# Editing a nanobody against a Bifidobacterium protein

The target is an endonuclease domain-containing protein from Bifidobacterium.

Target sequence: MSDHHVREYDLANTGRARALRRDMTPWERKLWYRFLTGRTPRWRRQKPIGRYIVDFYCAKARLVVELDGGGHYTGGQRVRDEERTRVLEERGMMVVRFANNQVDRMFDAVCARIEQVVRERLAGI

Starting nanobody, numbered sequentially along the chain: QVKLEESGGGLVQAGRSLRLSCAASEHLDSIILMGWFRQAPGKERESVAVIFTKDGFKSYADSVKGRFTISRDNAKKTLYLQMNSLKPEDTAVYYCAATTERNPNYLSWGQGTQVTVSS

A model of the two together, with the target as the first chain:
């Protein structure tokens, strides 16, 4: 089910990764419970992928969705986010990010965008 | 911060059309997302139509699908909302909103324009 820094560890580290996961923010809870949980294709939350734990992941579409909590106008933060995206993309993932205020104020648009990206990725598979 | 200025509101009879405009202070390529929101008296402000500017993907509230069309003119730095087949329940203050790449967690708002639809 999950694999960040998971060697064999894939078996034990799935349980350990859950123990190390942080609590979801209110916007992450909204997106998860109102939209992502129970959908087909299946979504996972706080999934280890390589050295990262991503907010939400759809394995069939190889799609990562992340919610940004703010403070992304600094040069250092932007560089770290770009490096994270590049590493995930080298592993075959697509990364889509939303700001918390988009989840708060534009929820239906966020959901429609996620559905559109999933459809496009599945069609290209 | 991007500055936004709405225009085109007014009083119209049900069944007629109105076009709202939103002039932006920045080139639209620097904007991630733009949209129209509305707020009727006693209600929360709600999203009406949103465009993701990079690829032009559009999303509409169910209550306006097939009647409203969001569009943009990059040369004029302007977002539009074409509102056809207007109904009294479309009566609200309409706001333009935008998020830029520089401040993705900040949503800039216009001052709003009143749309009143009479039967």
């Amino acid at each position: 089910m999950s694999d960040h820094h998971v060697r064999e560890y894939d078996l034990a580290n799935t349980g350990r990764a859950r123990a190390l996961r942080r609590d979801m923010t209110p916007w992450e809870r909204k997106l998860w419970y109102r939209f992502l949980t129970g959908r087909t294709p299946r979504w996972r939350r706080q999934k280890p992928i390589g050295r990262y734990i991503v907010d939400f992941y759809c394995a069939k579409a190889r799609l990562v969705v992340e919610l940004d909590g703010g403070g992304h106008y600094t040069g250092g933060q932007r560089v770290r986010d770009e490096e994270r995206t590049r590493v995930l993309e080298e592993r075959g993932m697509m990364v889509v990010r939303f700001a918390n205020n988009q989840v708060d104020r534009m929820f239906d648009a966020v959901c429609a965008r996620i559905e559109q990206v999933v459809r496009e990725r599945l069609a290209g598979i | 911060q991007v500055k936004l200025e709405e225009s085109g509101g007014g009083l119209v009879q049900a069944g007629r059309s109105l076009r709202l405009s939103c002039a932006a202070s920045e080139h639209l390529d620097s904007i991630i997302l733009m949209g129209w929101f509305r707020q009727a008296p006693g209600k929360e402000r709600e999203s009406v139509a949103v465009i993701f500017t990079k690829d032009g993907f559009k999303s509409y509230a169910d209550s306006v699908k097939g009647r409203f069309t969001i569009s943009r003119d990059n040369a004029k730095k302007t977002l539009y909302l074409q509102m056809n087949s207007l109904k009294p329940e479309d009566t609200a203050v309409y706001y333009c909103a935008a998020t830029t790449e520089r401040n993705p967690n900040y949503l800039s708002w216009g001052q709003g324009t009143q749309v009143t639809v009479s039967s």

Every structure and binding outcome here is computed, not measured.

## 1. Binder position 59

Q: What does p.Ser59Arg do in CDR2?

A: It is predicted to weaken binding. Ser59 rests against Ala109 on a target helix, whereas the arginine mutant cannot be placed reliably. A long, charged side chain probably fits this snug spot poorly.

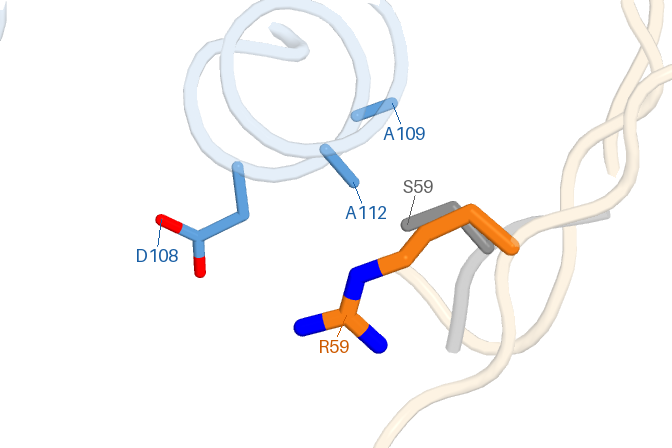
Close-up of p.Ser59Arg near target Asp108, Ala109 and Ala112, with the old side chain gray, the new one orange and target residues blue. The close-ups each come from a single predicted structure, whose polar contacts are dashed; the text counts only contacts that most of the models share.

## 2. Binder positions 57 and 104

Q: How does p.Phe57Tyr + p.Pro104Phe fare?

A: It scores far below the running best, still the starting design. In CDR2, Phe57 lies against target Ala112, Arg113 and Gln116; in CDR3, Pro104 grazes target Tyr73, Ala99 and Asn101. The mutant has no dependable binding geometry, and this pair alone cannot show which edit is responsible.

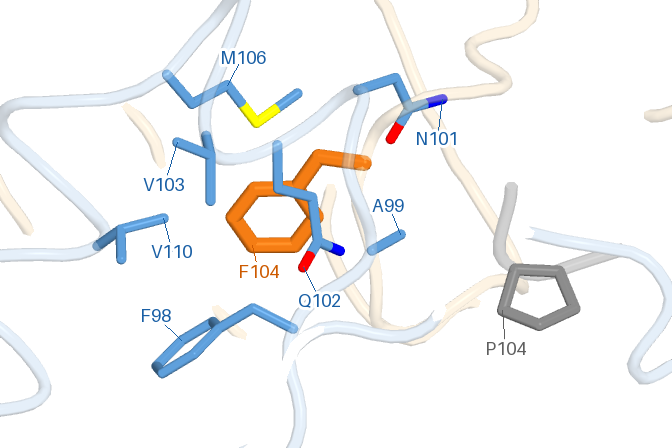
The p.Pro104Phe edit, laid onto the earlier pose, near target Phe98, Ala99, Asn101 and Gln102.

## 3. Binder position 105

Q: What follows from p.Asn105Tyr in CDR3?

A: The edit is predicted to be neutral and is not kept. The binder's backbone still hydrogen-bonds to target Asn101, and the new ring reaches target Asp68, Gly69, Gly70, Tyr73 and Ala99. Touching more of the target does not necessarily improve a design.

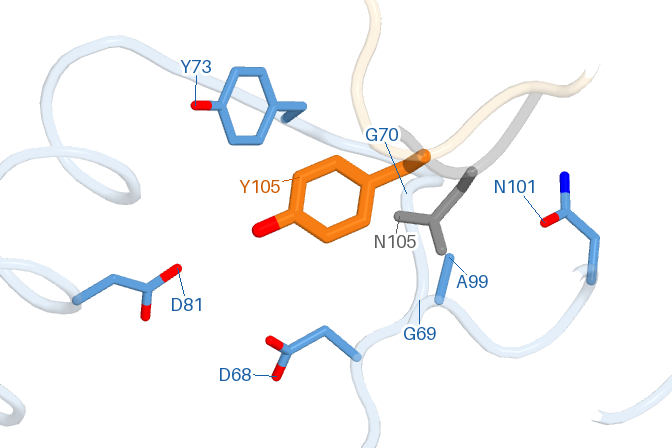
Close-up of p.Asn105Tyr with target Asp68, Gly69, Gly70, Tyr73, Ala99 and Asn101.

## 4. Binder positions 52 and 57

Q: What happens to CDR2 with p.Phe52Ser + p.Phe57His?

A: Predicted binding is greatly diminished. Phe52 normally meets target Phe98, Ala109 and Arg113, while Phe57 covers the neighboring stretch of helix. With both replaced, the placement becomes uncertain. Losing so much nonpolar surface is a plausible cause, though the two edits cannot be separated.

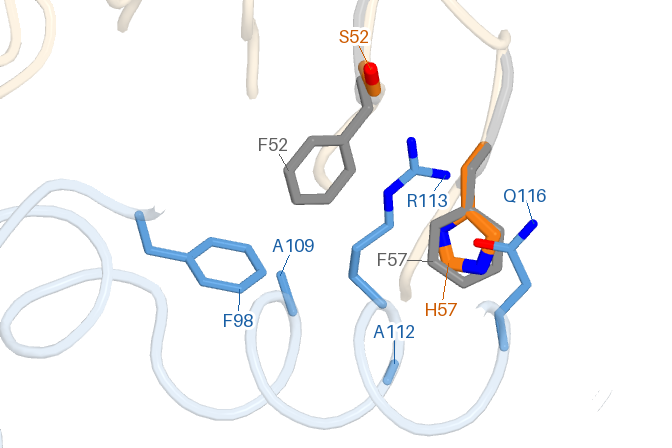
The p.Phe52Ser + p.Phe57His mutant, laid onto the earlier pose, with target Phe98, Ala109, Ala112, Arg113 and Gln116.

## 5. Binder position 32

Q: And p.Ile32Gly, in CDR1?

A: This mutant comes out ahead in the prediction and becomes the running best. Neither residue makes lasting contact with the target. Hydrogen bonds appear elsewhere, however, from binder Thr99 to target Gln102 and from binder Asn105 to the backbone of target Asn101. Glycine's flexibility may let the neighboring loops settle differently.

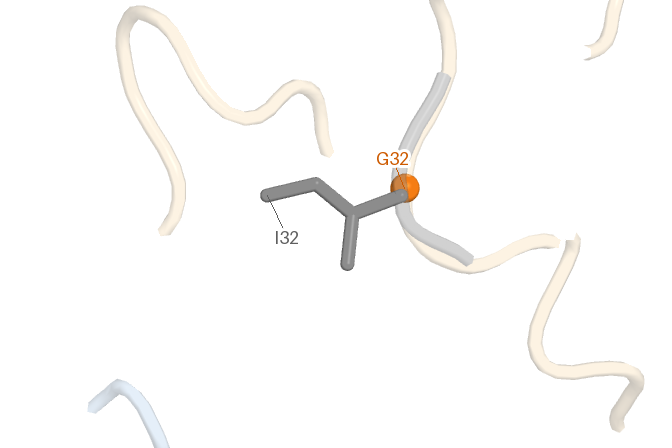
Close-up of p.Ile32Gly, with no target residue near enough to draw.

## 6. Binder position 104

Q: How does p.Pro104Trp compare with the running best?

A: It scores below it. Proline here sits against target Tyr73 and Ala99; tryptophan instead reaches target His72, Arg97, Phe98 and Ala99. Meanwhile, binder Asn105 loses its hydrogen bonds to the backbone of target Asn100 and Asn101. The bulky ring, or the loss of proline's rigidity, probably disturbs CDR3.

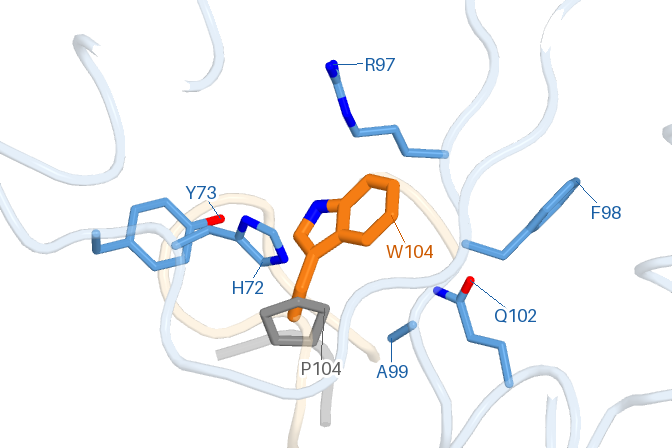
Close-up of p.Pro104Trp with target His72, Tyr73, Arg97, Phe98, Ala99 and Gln102.

## 7. Binder position 102

Q: What is the effect of p.Arg102Asn in CDR3?

A: It is predicted to be strongly deleterious. The arginine only brushes target Tyr73, and the asparagine only brushes target Arg78, so direct contacts explain little. Yet binder Thr99 and Asn105 lose hydrogen bonds to target Gln102 and Asn100, respectively, and binder Pro104 leaves target Tyr73. Arginine may help keep the loop in shape.

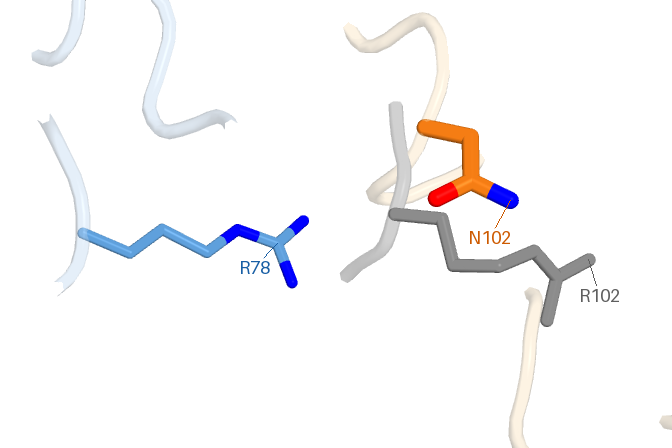
Close-up of p.Arg102Asn with target Arg78.

## 8. Binder position 99

Q: Where does p.Thr99Ser, also in CDR3, land?

A: It scores above the running best and replaces it, so Gly32 and Ser99 go forward together. Both threonine and serine hydrogen-bond to target Gln102. Dropping a methyl group may ease the fit, but the contacts themselves do not explain the gain.

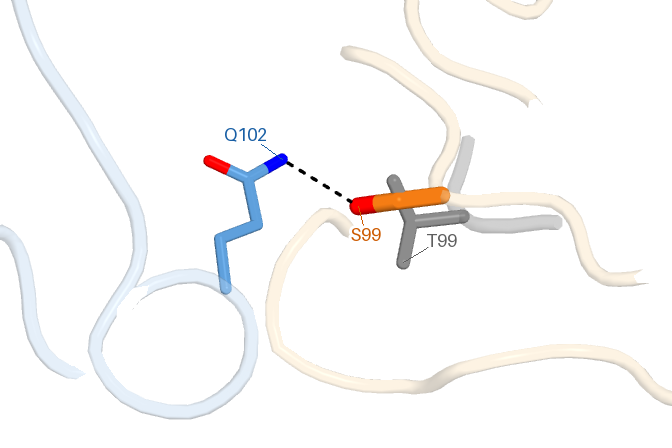
Close-up of p.Thr99Ser with target Gln102.

## 9. Binder position 107

Q: What comes of p.Leu107Asn, late in CDR3?

A: The mutant falls far behind in the prediction. Leu107 nestles against target Asn101 and Arg105, and with asparagine no trustworthy pose emerges. Although these target residues are polar, their carbon segments can support hydrophobic packing, which a small amide probably cannot provide.

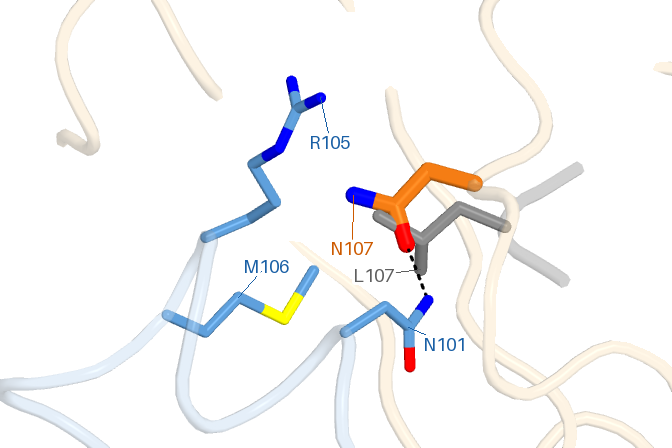
Close-up of p.Leu107Asn with target Asn101, Arg105 and Met106.

## 10. Binder position 57

Q: How does p.Phe57Asn perform?

A: It is predicted to weaken binding sharply. The ring that spans target Ala112, Arg113 and Gln116 is gone, and the binder's position becomes uncertain. Because this edit is made alone, it suggests that this stretch of helix needs a broad, largely nonpolar partner.

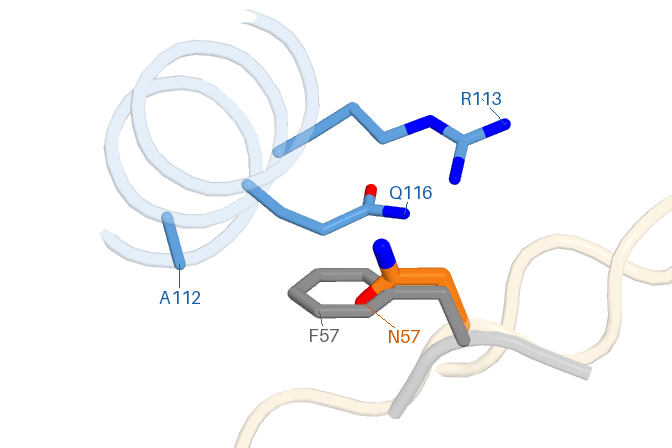
The p.Phe57Asn edit, laid onto the earlier pose, with target Ala112, Arg113 and Gln116.

## 11. Binder positions 50 and 104

Q: What about p.Val50Glu + p.Pro104Tyr?

A: The pair scores far below the running best. Val50, in CDR2, contacts target Met106 and Ala109, and Pro104 contacts target Ala99; the mutant yields no convincing complex. Burying a charge against nonpolar residues could be costly, as could another ring at 104, so the blame remains unassigned.

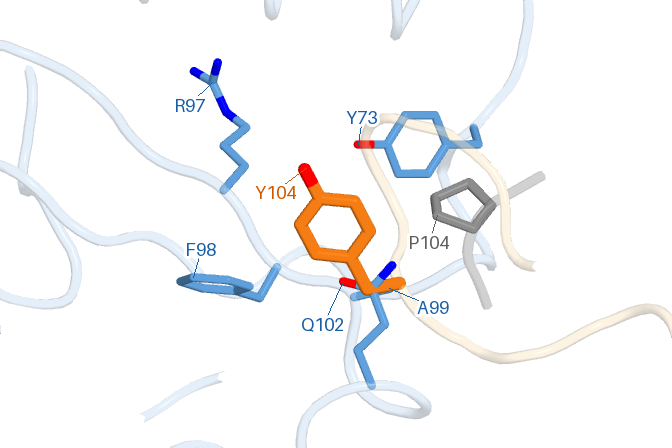
The p.Pro104Tyr edit, laid onto the earlier pose, with target Tyr73, Arg97, Phe98, Ala99 and Gln102.

## 12. Binder position 106

Q: What does p.Tyr106Pro do in CDR3?

A: Predicted binding is essentially unchanged, and the running best stays. Either residue only skims target Asn101, but the pose moves. Binder Ser99 gains a hydrogen bond to target Asn101, while binder Pro104 leaves target Ala99 and binder Asn105 loses touch with target Asp68 and Gly70. These changes may roughly cancel.

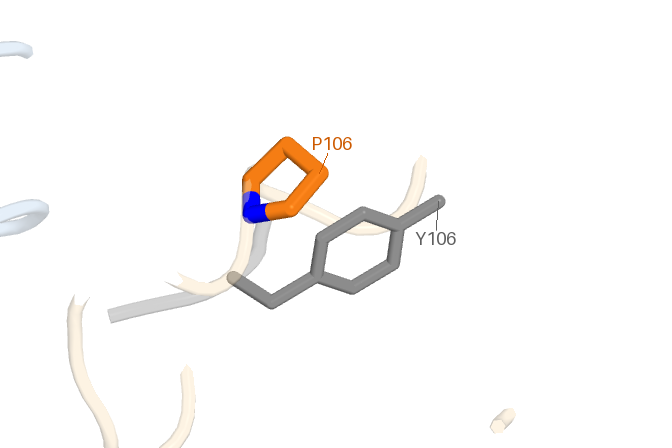
The p.Tyr106Pro edit, with the old binder laid onto the new pose and no target residue near enough to draw.

## 13. Binder positions 33 and 106

Q: How does p.Leu33Ala + p.Tyr106Thr turn out?

A: It is predicted to boost binding, and both edits join the running best. In CDR1, Ala33 keeps leucine's contacts with target Gln102 and Met106. Target Asn101, which Tyr106 scarcely reached, now hydrogen-bonds to the backbone of binder Thr106, and also to binder Ser99 and the backbone of binder Asn103.

Binder Phe52 adds a contact with target Val110, although binder Asn105 gives up target Asp68, Gly70 and Ala99. Smaller side chains may allow closer seating, but neither edit can be credited alone.

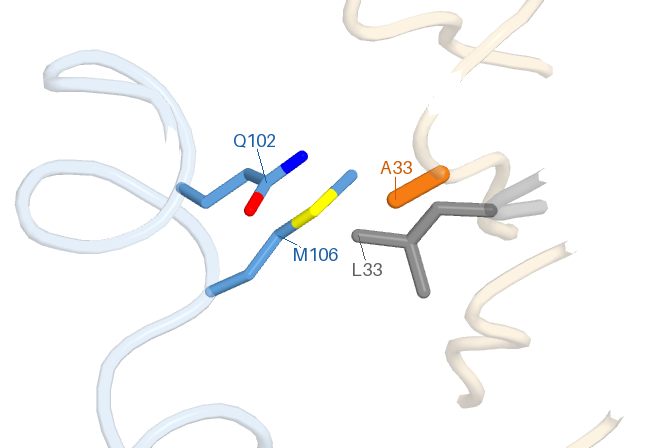
Close-up of p.Leu33Ala with target Gln102 and Met106.

## 14. Binder position 52

Q: What is the result of p.Phe52Asp?

A: A large drop in predicted binding. Phe52 now fits among target Phe98, Ala109, Val110 and Arg113, and the aspartate mutant finds no reliable placement. A nearby arginine might seem to invite an acid, but the site is mostly hydrophobic and probably needs the ring.

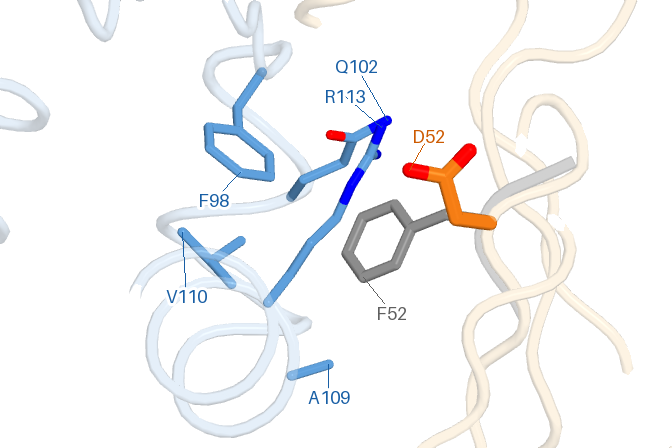
The p.Phe52Asp edit, laid onto the earlier pose, with target Phe98, Gln102, Ala109, Val110 and Arg113.

## 15. Binder position 57

Q: How does p.Phe57Tyr behave by itself?

A: It scores level with the running best and is not adopted. Tyrosine preserves the contacts with target Ala112, Arg113 and Gln116 and adds a hydrogen bond to the backbone of Ala112. This tolerance points toward p.Pro104Phe as the problem in mutant 2, although the surrounding design has since changed.

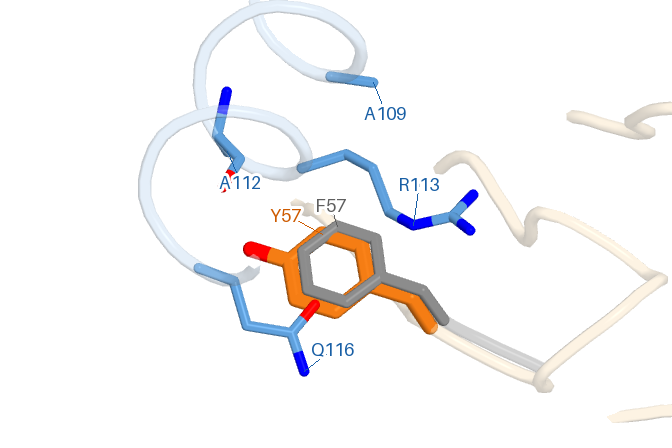
Close-up of p.Phe57Tyr with target Ala109, Ala112, Arg113 and Gln116.

## 16. Binder positions 99 and 107

Q: What does p.Ser99Gly + p.Leu107Phe bring?

A: The combination is predicted to be neutral, leaving the running best in place. Ser99 hydrogen-bonds to target Asn101 and Gln102, whereas glycine bonds only to Gln102, through its backbone. Phe107 retains leucine's contacts with target Asn101, Arg105 and Met106. The backbone of binder Thr100 gains a bond to target Asn101, and binder Asn105 meets target Gly69. Both edits may be tolerated, or their effects may offset.

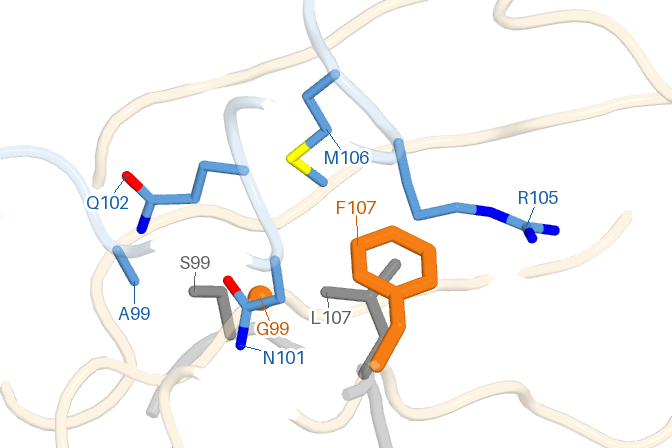
Close-up of p.Ser99Gly + p.Leu107Phe with target Ala99, Asn101, Gln102, Arg105 and Met106.

## What the predictions favor

The best design overall is mutant 13, carrying p.Ile32Gly + p.Leu33Ala + p.Thr99Ser + p.Tyr106Thr. It scores far above the start, with a confidently predicted interface.

Final sequence: QVKLEESGGGLVQAGRSLRLSCAASEHLDSIGAMGWFRQAPGKERESVAVIFTKDGFKSYADSVKGRFTISRDNAKKTLYLQMNSLKPEDTAVYYCAASTERNPNTLSWGQGTQVTVSS

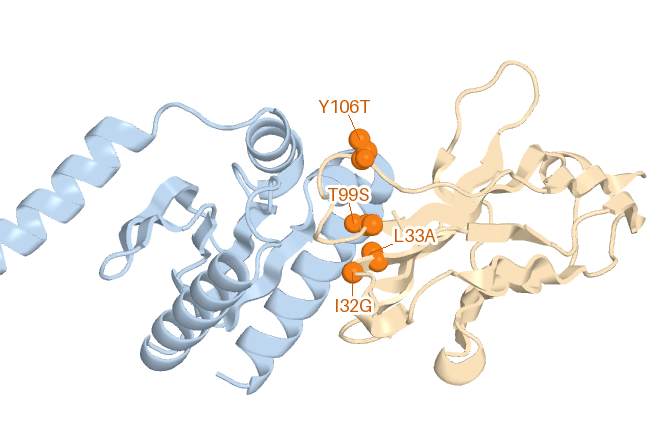
The final complex, with the target pale blue, the binder pale orange and side chains that differ from the start as orange spheres.

Along the target's helical face, the predictions favor hydrophobic cover. Binder Phe52 sits by target Phe98, Ala109 and Val110, and Phe or Tyr at binder position 57 covers target Ala112, Arg113 and Gln116. Binder Ala33, Phe37, Val50 and Leu107 surround target Met106, with phenylalanine apparently tolerated at 107. Binder Trp109 meets target Arg105, and binder Asp55 forms a salt bridge with target Arg113, though neither binder residue is varied here.

Around target Asn100, Asn101 and Gln102, the predictions favor hydrogen bonds from binder Ser99, Asn105 and the CDR3 backbone. Binder Pro104 and Arg102, which end up against the target's Gly69–Tyr73 loop, are best retained. Every retained edit makes a side chain smaller, although those at 33 and 106 are favored only as a pair.

The predictions argue against small polar or charged replacements at binder positions 52, 57 and 107, arginine at 59, asparagine at 102 and large rings at 104. Glutamate at 50 is suspect, but appears only alongside another edit.